Interviewer: The target is an acyl carrier protein from Bacillota: MEELVIKNLMEQLELSRDEITPDSRFVEDFSMDSLDMVEMLIDLEKQTGIKIPNEEIKDIRTVGELVRYLEAKKG

The starting binder is an antibody Fv: VH: QVQLVQSGAEVKKPGASVKVSCKASGYTFTSYIMHWVRQAPGQGLEWMGRITPKNGATKYAPRLQDRVTMTRDTSTSTVYMELSSLRSEDTAVYYCARRPYKKIGYWGQGTTVTVSS VL: DVVMTQSPLSLPVTLGQPASISCKSSQSLLLGDQDILLNWFQQRPGQSPRRLIYWGNLRDSGVPDRFSGSGSGTDFTLKISRVEAEDVGVYYCMQFATSSYTFGQGTRLEIK

Structure prediction before any mutation:
């Protein structure tokens, strides 16, 4: 799961592997806006089958939080 | 259509500075990182650094970080690369390149910088 | 810095024949066990470079299927199954495992 999230961030934001850590913040560290977040989550949904409800998106602020969320939903 | 149009050729003396511009059109300027890559005559490509136009954040190649500065002007959709303390080995073609979106990448036409004593 | 080493540096090929270009990295370019942190670029004579292959084996838009990338760990290969006249140029590998991206020296492909 973590590798999948990292790969999608690298493709969307043109980051290198060493720029992404579990503590990396989507807004503050990657300058992602709400459209960037939605685009990433749509691409991840296509790959995982996991849809994140809109009301829960605001609680996911870091790479590590997203990975944990997806791993919990996967079971 | 996406276009990256660079400023014209420059001839400089050692110790001078050069500032190359790259004007972007045909897309949302602030949504895409811009890279600078150079190519010395008869040699390969060297990545110089990148700038995030949305916030101006930069990352430079360690070999060049003491001499390179990248900036942008969002009102003109233009990125700048300035290289100071020029040496003869800085003679090269300098390219700006936008990161690809969904498999499509774009490069400027190149700017020849000649450093001669 | 990650050192990228290409071979051969010069590759004369007969039209219609296959070509193979090697790239070696000084450290692993794997993300996990499958994803390759390496791109291939083509620079035709007098032109700006163009990305050809990304993530080790994916072709960019408009790239013919005669181009393929493969490799593992530190050893990577770009293959052209049947060289055409338009393939003349210099080919570069590039790593994006680190934020200081580095290119190989280039391989000049020529028709002999």

Where do they meet?

Designer: Mainly at the target's E14–S16 loop and its flanking helices, an acidic surface that also offers M10, K7 and R17. Binder residues carry HC or LC for heavy or light chain, numbered sequentially along each; unprefixed residues are the target's. Every structure and binding effect here is computed, with nothing measured.

Interviewer: What does the first step, LC A97->D in CDR-L3, do?

Designer: It is predicted to be harmless, with no gain, so the parent, our running best, stays. Either residue makes backbone hydrogen bonds with R17 and D18, and aspartate's added packing on R17 makes little difference.

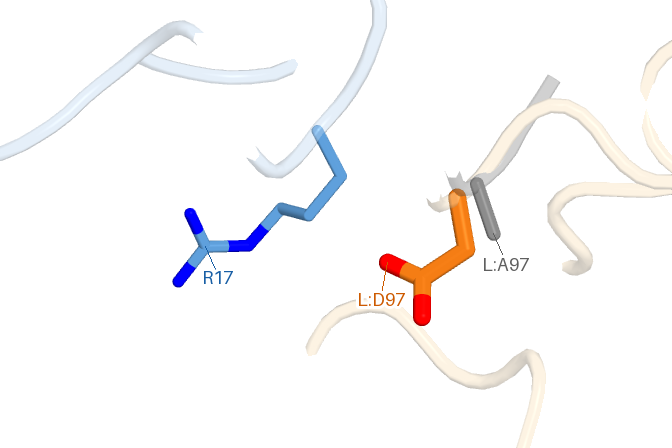
LC A97->D beside R17, with the old side chain gray, the new one orange and target residues blue. The close-ups each come from a single predicted structure, whose polar contacts are dashed; the text counts only contacts that most of the models share.

Interviewer: And HC R50->L/HC Y101->H/LC W55->H?

Designer: Predicted affinity is lower. In the parent, HC R50 bonds to E14's backbone and pairs with E19, HC Y101 grazes E39, and LC W55 covers K7, M10 and E11. The variant cannot be placed reliably, and no single substitution can be blamed.

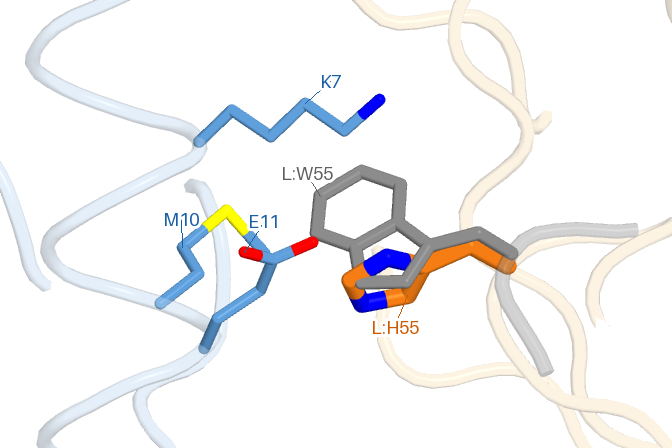
LC W55->H laid onto the parent's pose, with K7, M10 and E11.

Interviewer: What about LC T98->R?

Designer: Predicted affinity is about the same, so threonine stays. Arginine rests against D18, which threonine only brushes, but forms no salt bridge. LC F96 gains a backbone bond with R17, while HC R50 loses its bond to E14.

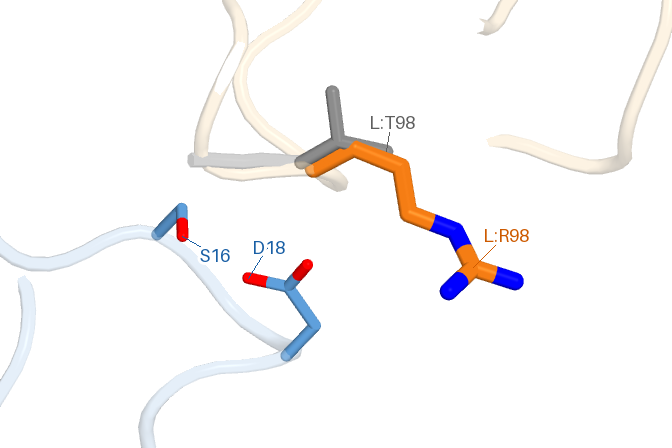
LC T98->R with S16 and D18.

Interviewer: And LC G32->R, in CDR-L1?

Designer: That is expected to hurt. Glycine's backbone hydrogen-bonds to E3, whereas the variant has no dependable pose. The loop may need glycine's small size or flexibility.

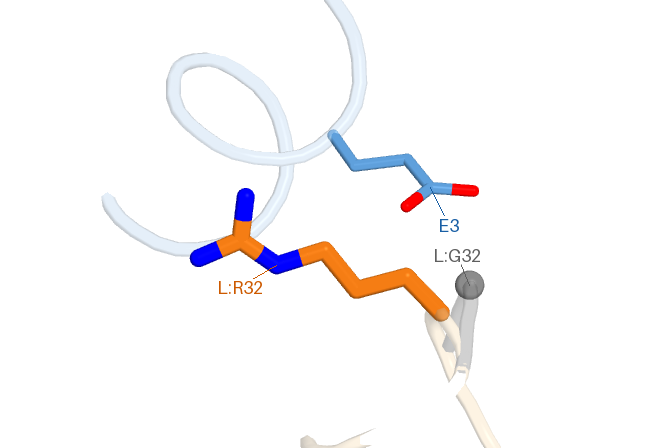
LC G32->R near E3.

Interviewer: How does HC N55->S/LC T98->L/LC S99->N fare?

Designer: The calculation disfavors it. In the parent, HC N55 bonds to S31, LC T98 skims the surface, and LC S99 lies against E19 while its backbone bonds to S16 and D18. The variant's placement is uncertain, leaving the cause open.

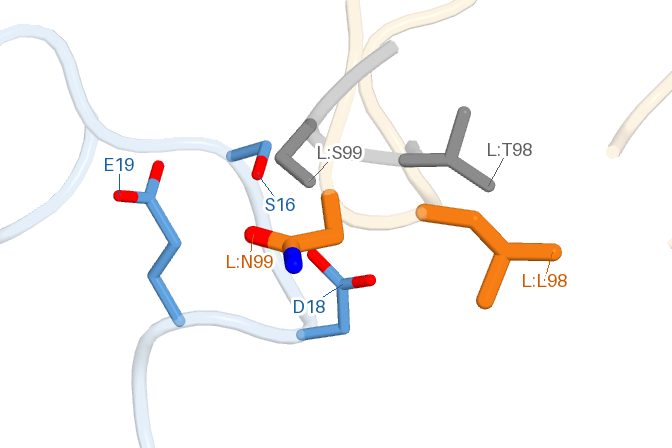
LC T98->L/LC S99->N with S16, D18 and E19.

Interviewer: What about HC Y101->L, in CDR-H3?

Designer: Predicted affinity is higher, and this becomes the parent. Tyrosine hardly reaches E39, while leucine settles against M10 and E11, and LC F96 gains a backbone bond with R17. A branched hydrocarbon plausibly suits the nonpolar patch around the methionine.

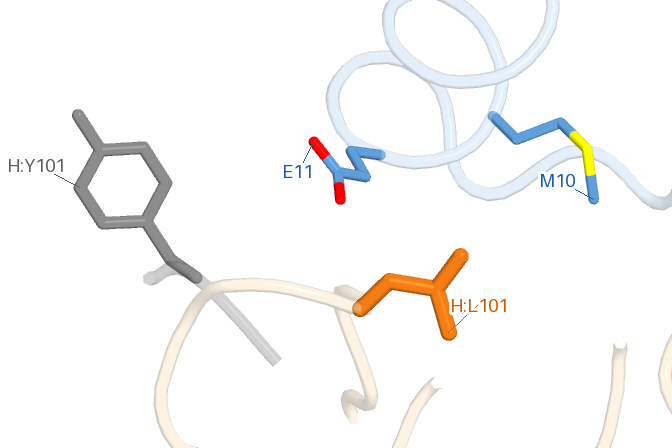
HC Y101->L with M10 and E11, the old binder laid onto the new pose.

Interviewer: And HC L101->Q at that position?

Designer: It is predicted to be harmful, so leucine stays. Glutamine finds no lasting contact, and the LC F96 bond goes. HC R99 gains contacts with E11, Q12 and E14, apparently too little to replace the nonpolar packing.

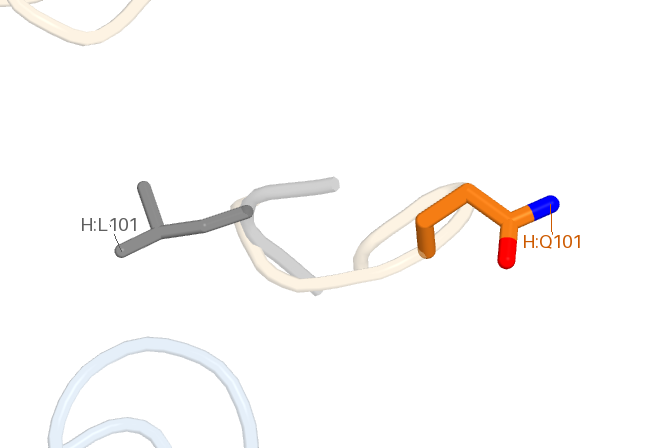
HC L101->Q, the old binder laid onto the new pose.

Interviewer: What does LC G32->E do?

Designer: Predicted affinity is far lower. Glycine now just grazes E3, and the variant has no trustworthy pose. Repulsion from E3 may contribute, but since arginine is also disfavored, losing glycine itself probably matters.

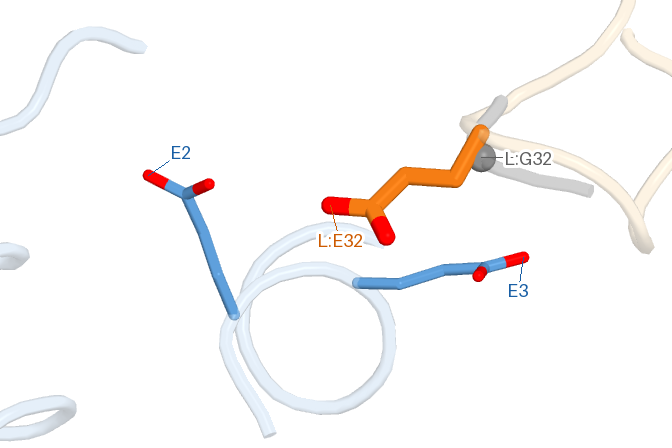
LC G32->E near E2 and E3.

Interviewer: And HC I33->T, in CDR-H1?

Designer: This substitution is disfavored by the calculation. Both residues lie against E14. HC R50 loses its bond to E14's backbone, though HC R99 gains a salt bridge with E14 and HC K102 a bond to E11. These mixed changes don't clearly explain the result.

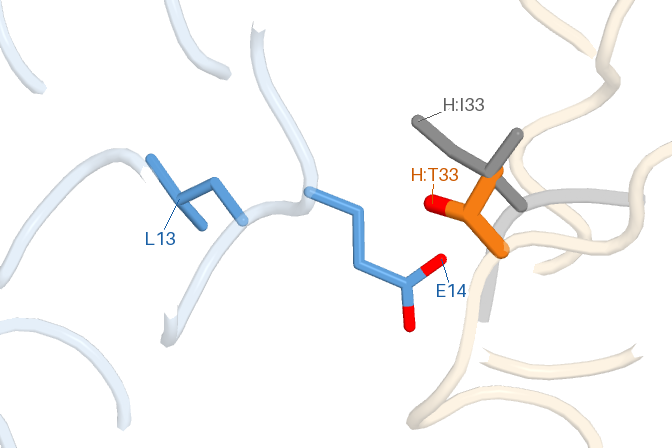
HC I33->T with L13 and E14.

Interviewer: How about HC P100->L/HC K102->G/LC A97->D?

Designer: Together they are expected to help, and all are carried forward. HC P100's packing on E14 gives way to a backbone hydrogen bond, plausibly because leucine has the amide hydrogen proline lacks. HC G102 also bonds to E14 through its backbone, giving up lysine's E11 packing and D43 salt bridge. LC D97 keeps its backbone bonds and adds a salt bridge with R17. Credit belongs to the set; that aspartate alone is neutral in the starting design.

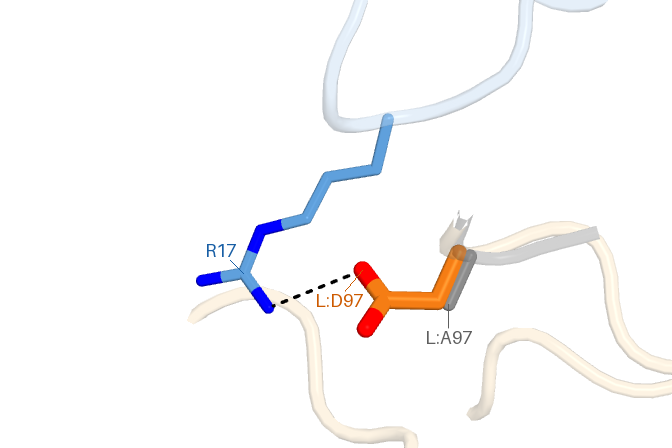
LC A97->D with R17.

Interviewer: What happens with LC Y101->P, in CDR-L3?

Designer: It is predicted to be very harmful. Tyrosine hydrogen-bonds to E14's backbone and leans on S16; proline cannot donate that bond and scarcely reaches S16. HC I33 and HC H35 also lose packing on L13 and E14, respectively.

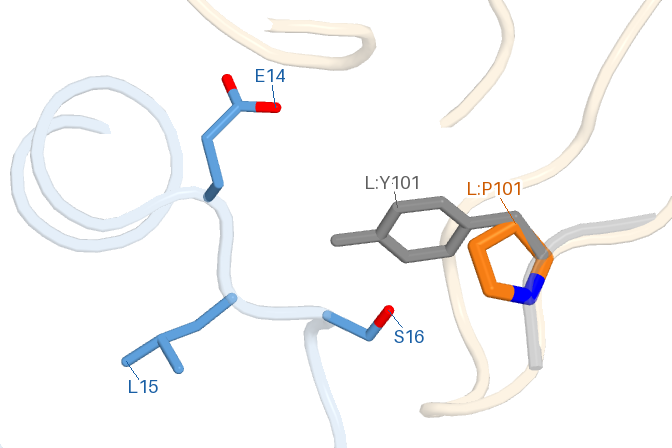
LC Y101->P with E14, L15 and S16.

Interviewer: And LC L31->R, in CDR-L1?

Designer: The calculation strongly disfavors it. Leucine nestles among E3, I6 and R17. Arginine keeps only R17, putting positive charges together, so lost packing and repulsion are both likely costs.

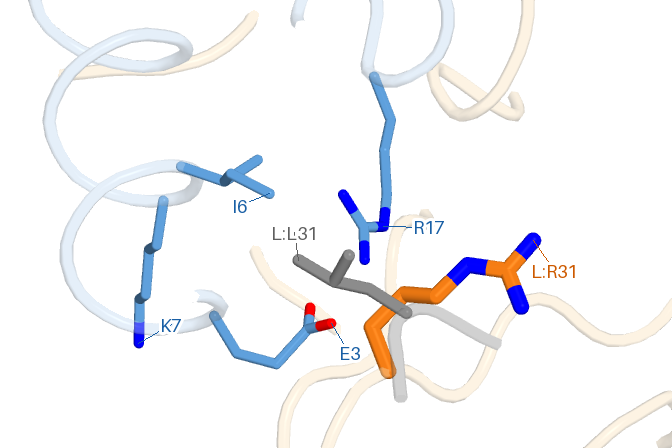
LC L31->R with E3, I6, K7 and R17.

Interviewer: What about HC L100->K?

Designer: Predicted affinity is much lower. Lysine holds no stable contact, and the backbone bonds from HC positions 100 and 101 to E14 disappear. Positive charge might seem suited to an acidic target, but here it appears to disturb the loop around E14.

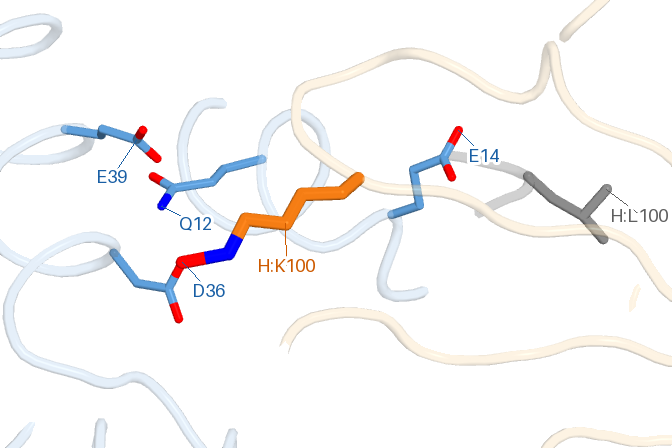
HC L100->K with Q12, E14, D36 and E39, the old binder laid onto the new pose.

Interviewer: How does HC R99->Y/HC G102->A/LC L37->N fare?

Designer: This step is expected to hurt badly. Tyrosine keeps the E14 packing and adds a bond to Q12's backbone, while alanine keeps the E14 bond and meets E11. Asparagine largely loses LC L37's packing on M10 and R17, and HC H35 loses packing on E14. The lost leucine is a reasonable suspect, but no variant isolates it.

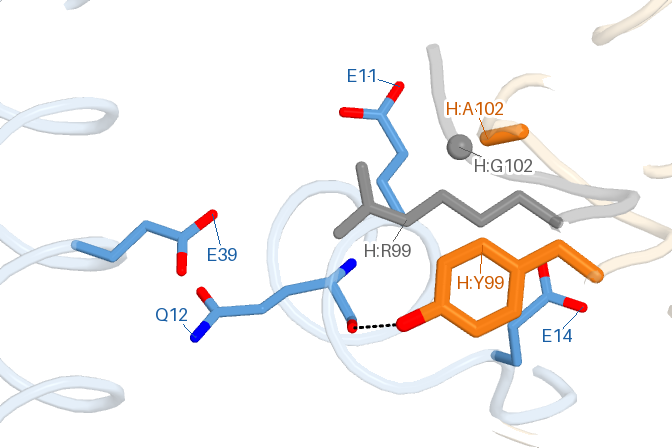
HC R99->Y/HC G102->A with E11, Q12, E14 and E39.

Interviewer: And HC R99->H?

Designer: It is favored by the calculation and becomes the parent. Arginine only rests against E14, while histidine also hydrogen-bonds to it, perhaps because the compact ring positions a donor better. Elsewhere, HC K103 gains a salt bridge with E39, LC L31 meets K7 and LC T98 meets D18, though HC H35 loses its E14 packing.

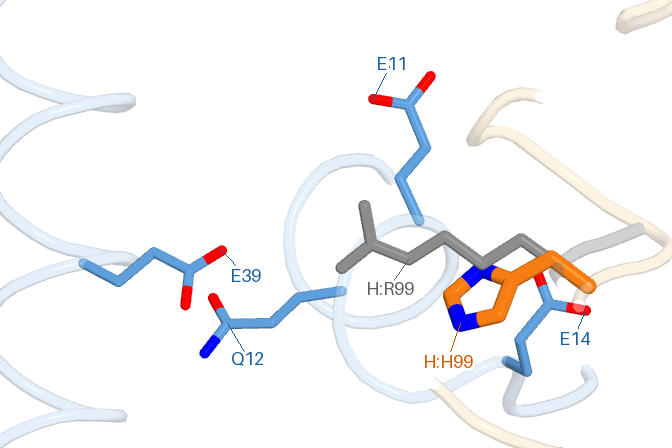
HC R99->H with E11, Q12, E14 and E39.

Interviewer: What does LC Y101->P do in this parent?

Designer: Predicted affinity is again far lower. Tyrosine here bonds to the backbones of E14 and S16, while proline keeps no consistent contact, and LC F96 loses its R17 bond. The same result in different parents suggests the tyrosine matters, although proline may also distort the loop.

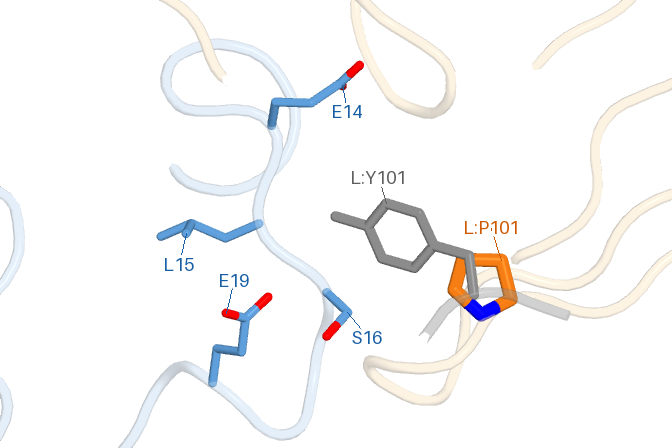
LC Y101->P with E14, L15, S16 and E19.

Interviewer: Which design comes out best overall?

Designer: The one carrying HC R99->H/HC P100->L/HC Y101->L/HC K102->G/LC A97->D. Its predicted affinity is far higher than the start's, and its interface is modelled with confidence: VH: QVQLVQSGAEVKKPGASVKVSCKASGYTFTSYIMHWVRQAPGQGLEWMGRITPKNGATKYAPRLQDRVTMTRDTSTSTVYMELSSLRSEDTAVYYCARHLLGKIGYWGQGTTVTVSS VL: DVVMTQSPLSLPVTLGQPASISCKSSQSLLLGDQDILLNWFQQRPGQSPRRLIYWGNLRDSGVPDRFSGSGSGTDFTLKISRVEAEDVGVYYCMQFDTSSYTFGQGTRLEIK

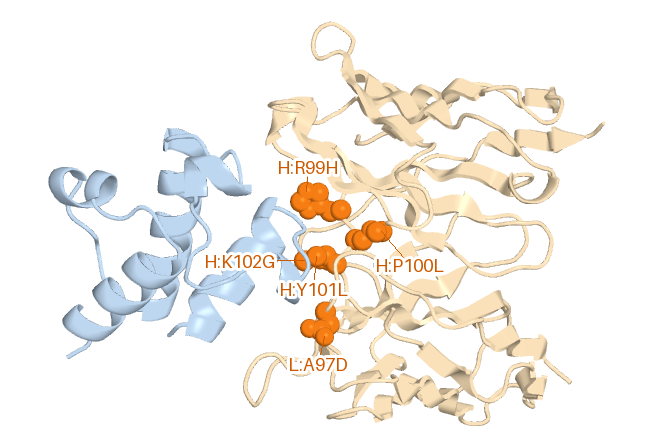
The final complex, target pale blue and binder pale orange, with side chains that differ from the start as orange spheres.

Interviewer: So what does this target want from a binder?

Designer: The predictions favor surrounding E14 with hydrogen bonds: from HC H35 and HC H99, from the backbone of HC L100, HC L101 and HC G102, and from HC R50 and LC Y101 to E14's own backbone. They favor nonpolar side chains alongside, with HC I33 against L13 and E14, LC L31 against I6, and LC L37, LC W55 and LC F96 around M10.

In the final model, opposite charges pair around that core: HC R50 with E19, HC K54 with D33 and D36, HC K103 with E39, LC D35 with K7 and LC D97 with R17. Adding charge is no shortcut, however. The predictions argue against arginine at LC 31, either charge in place of LC G32 and lysine at HC 100, as well as threonine at HC 33, glutamine at HC 101 and proline at LC 101.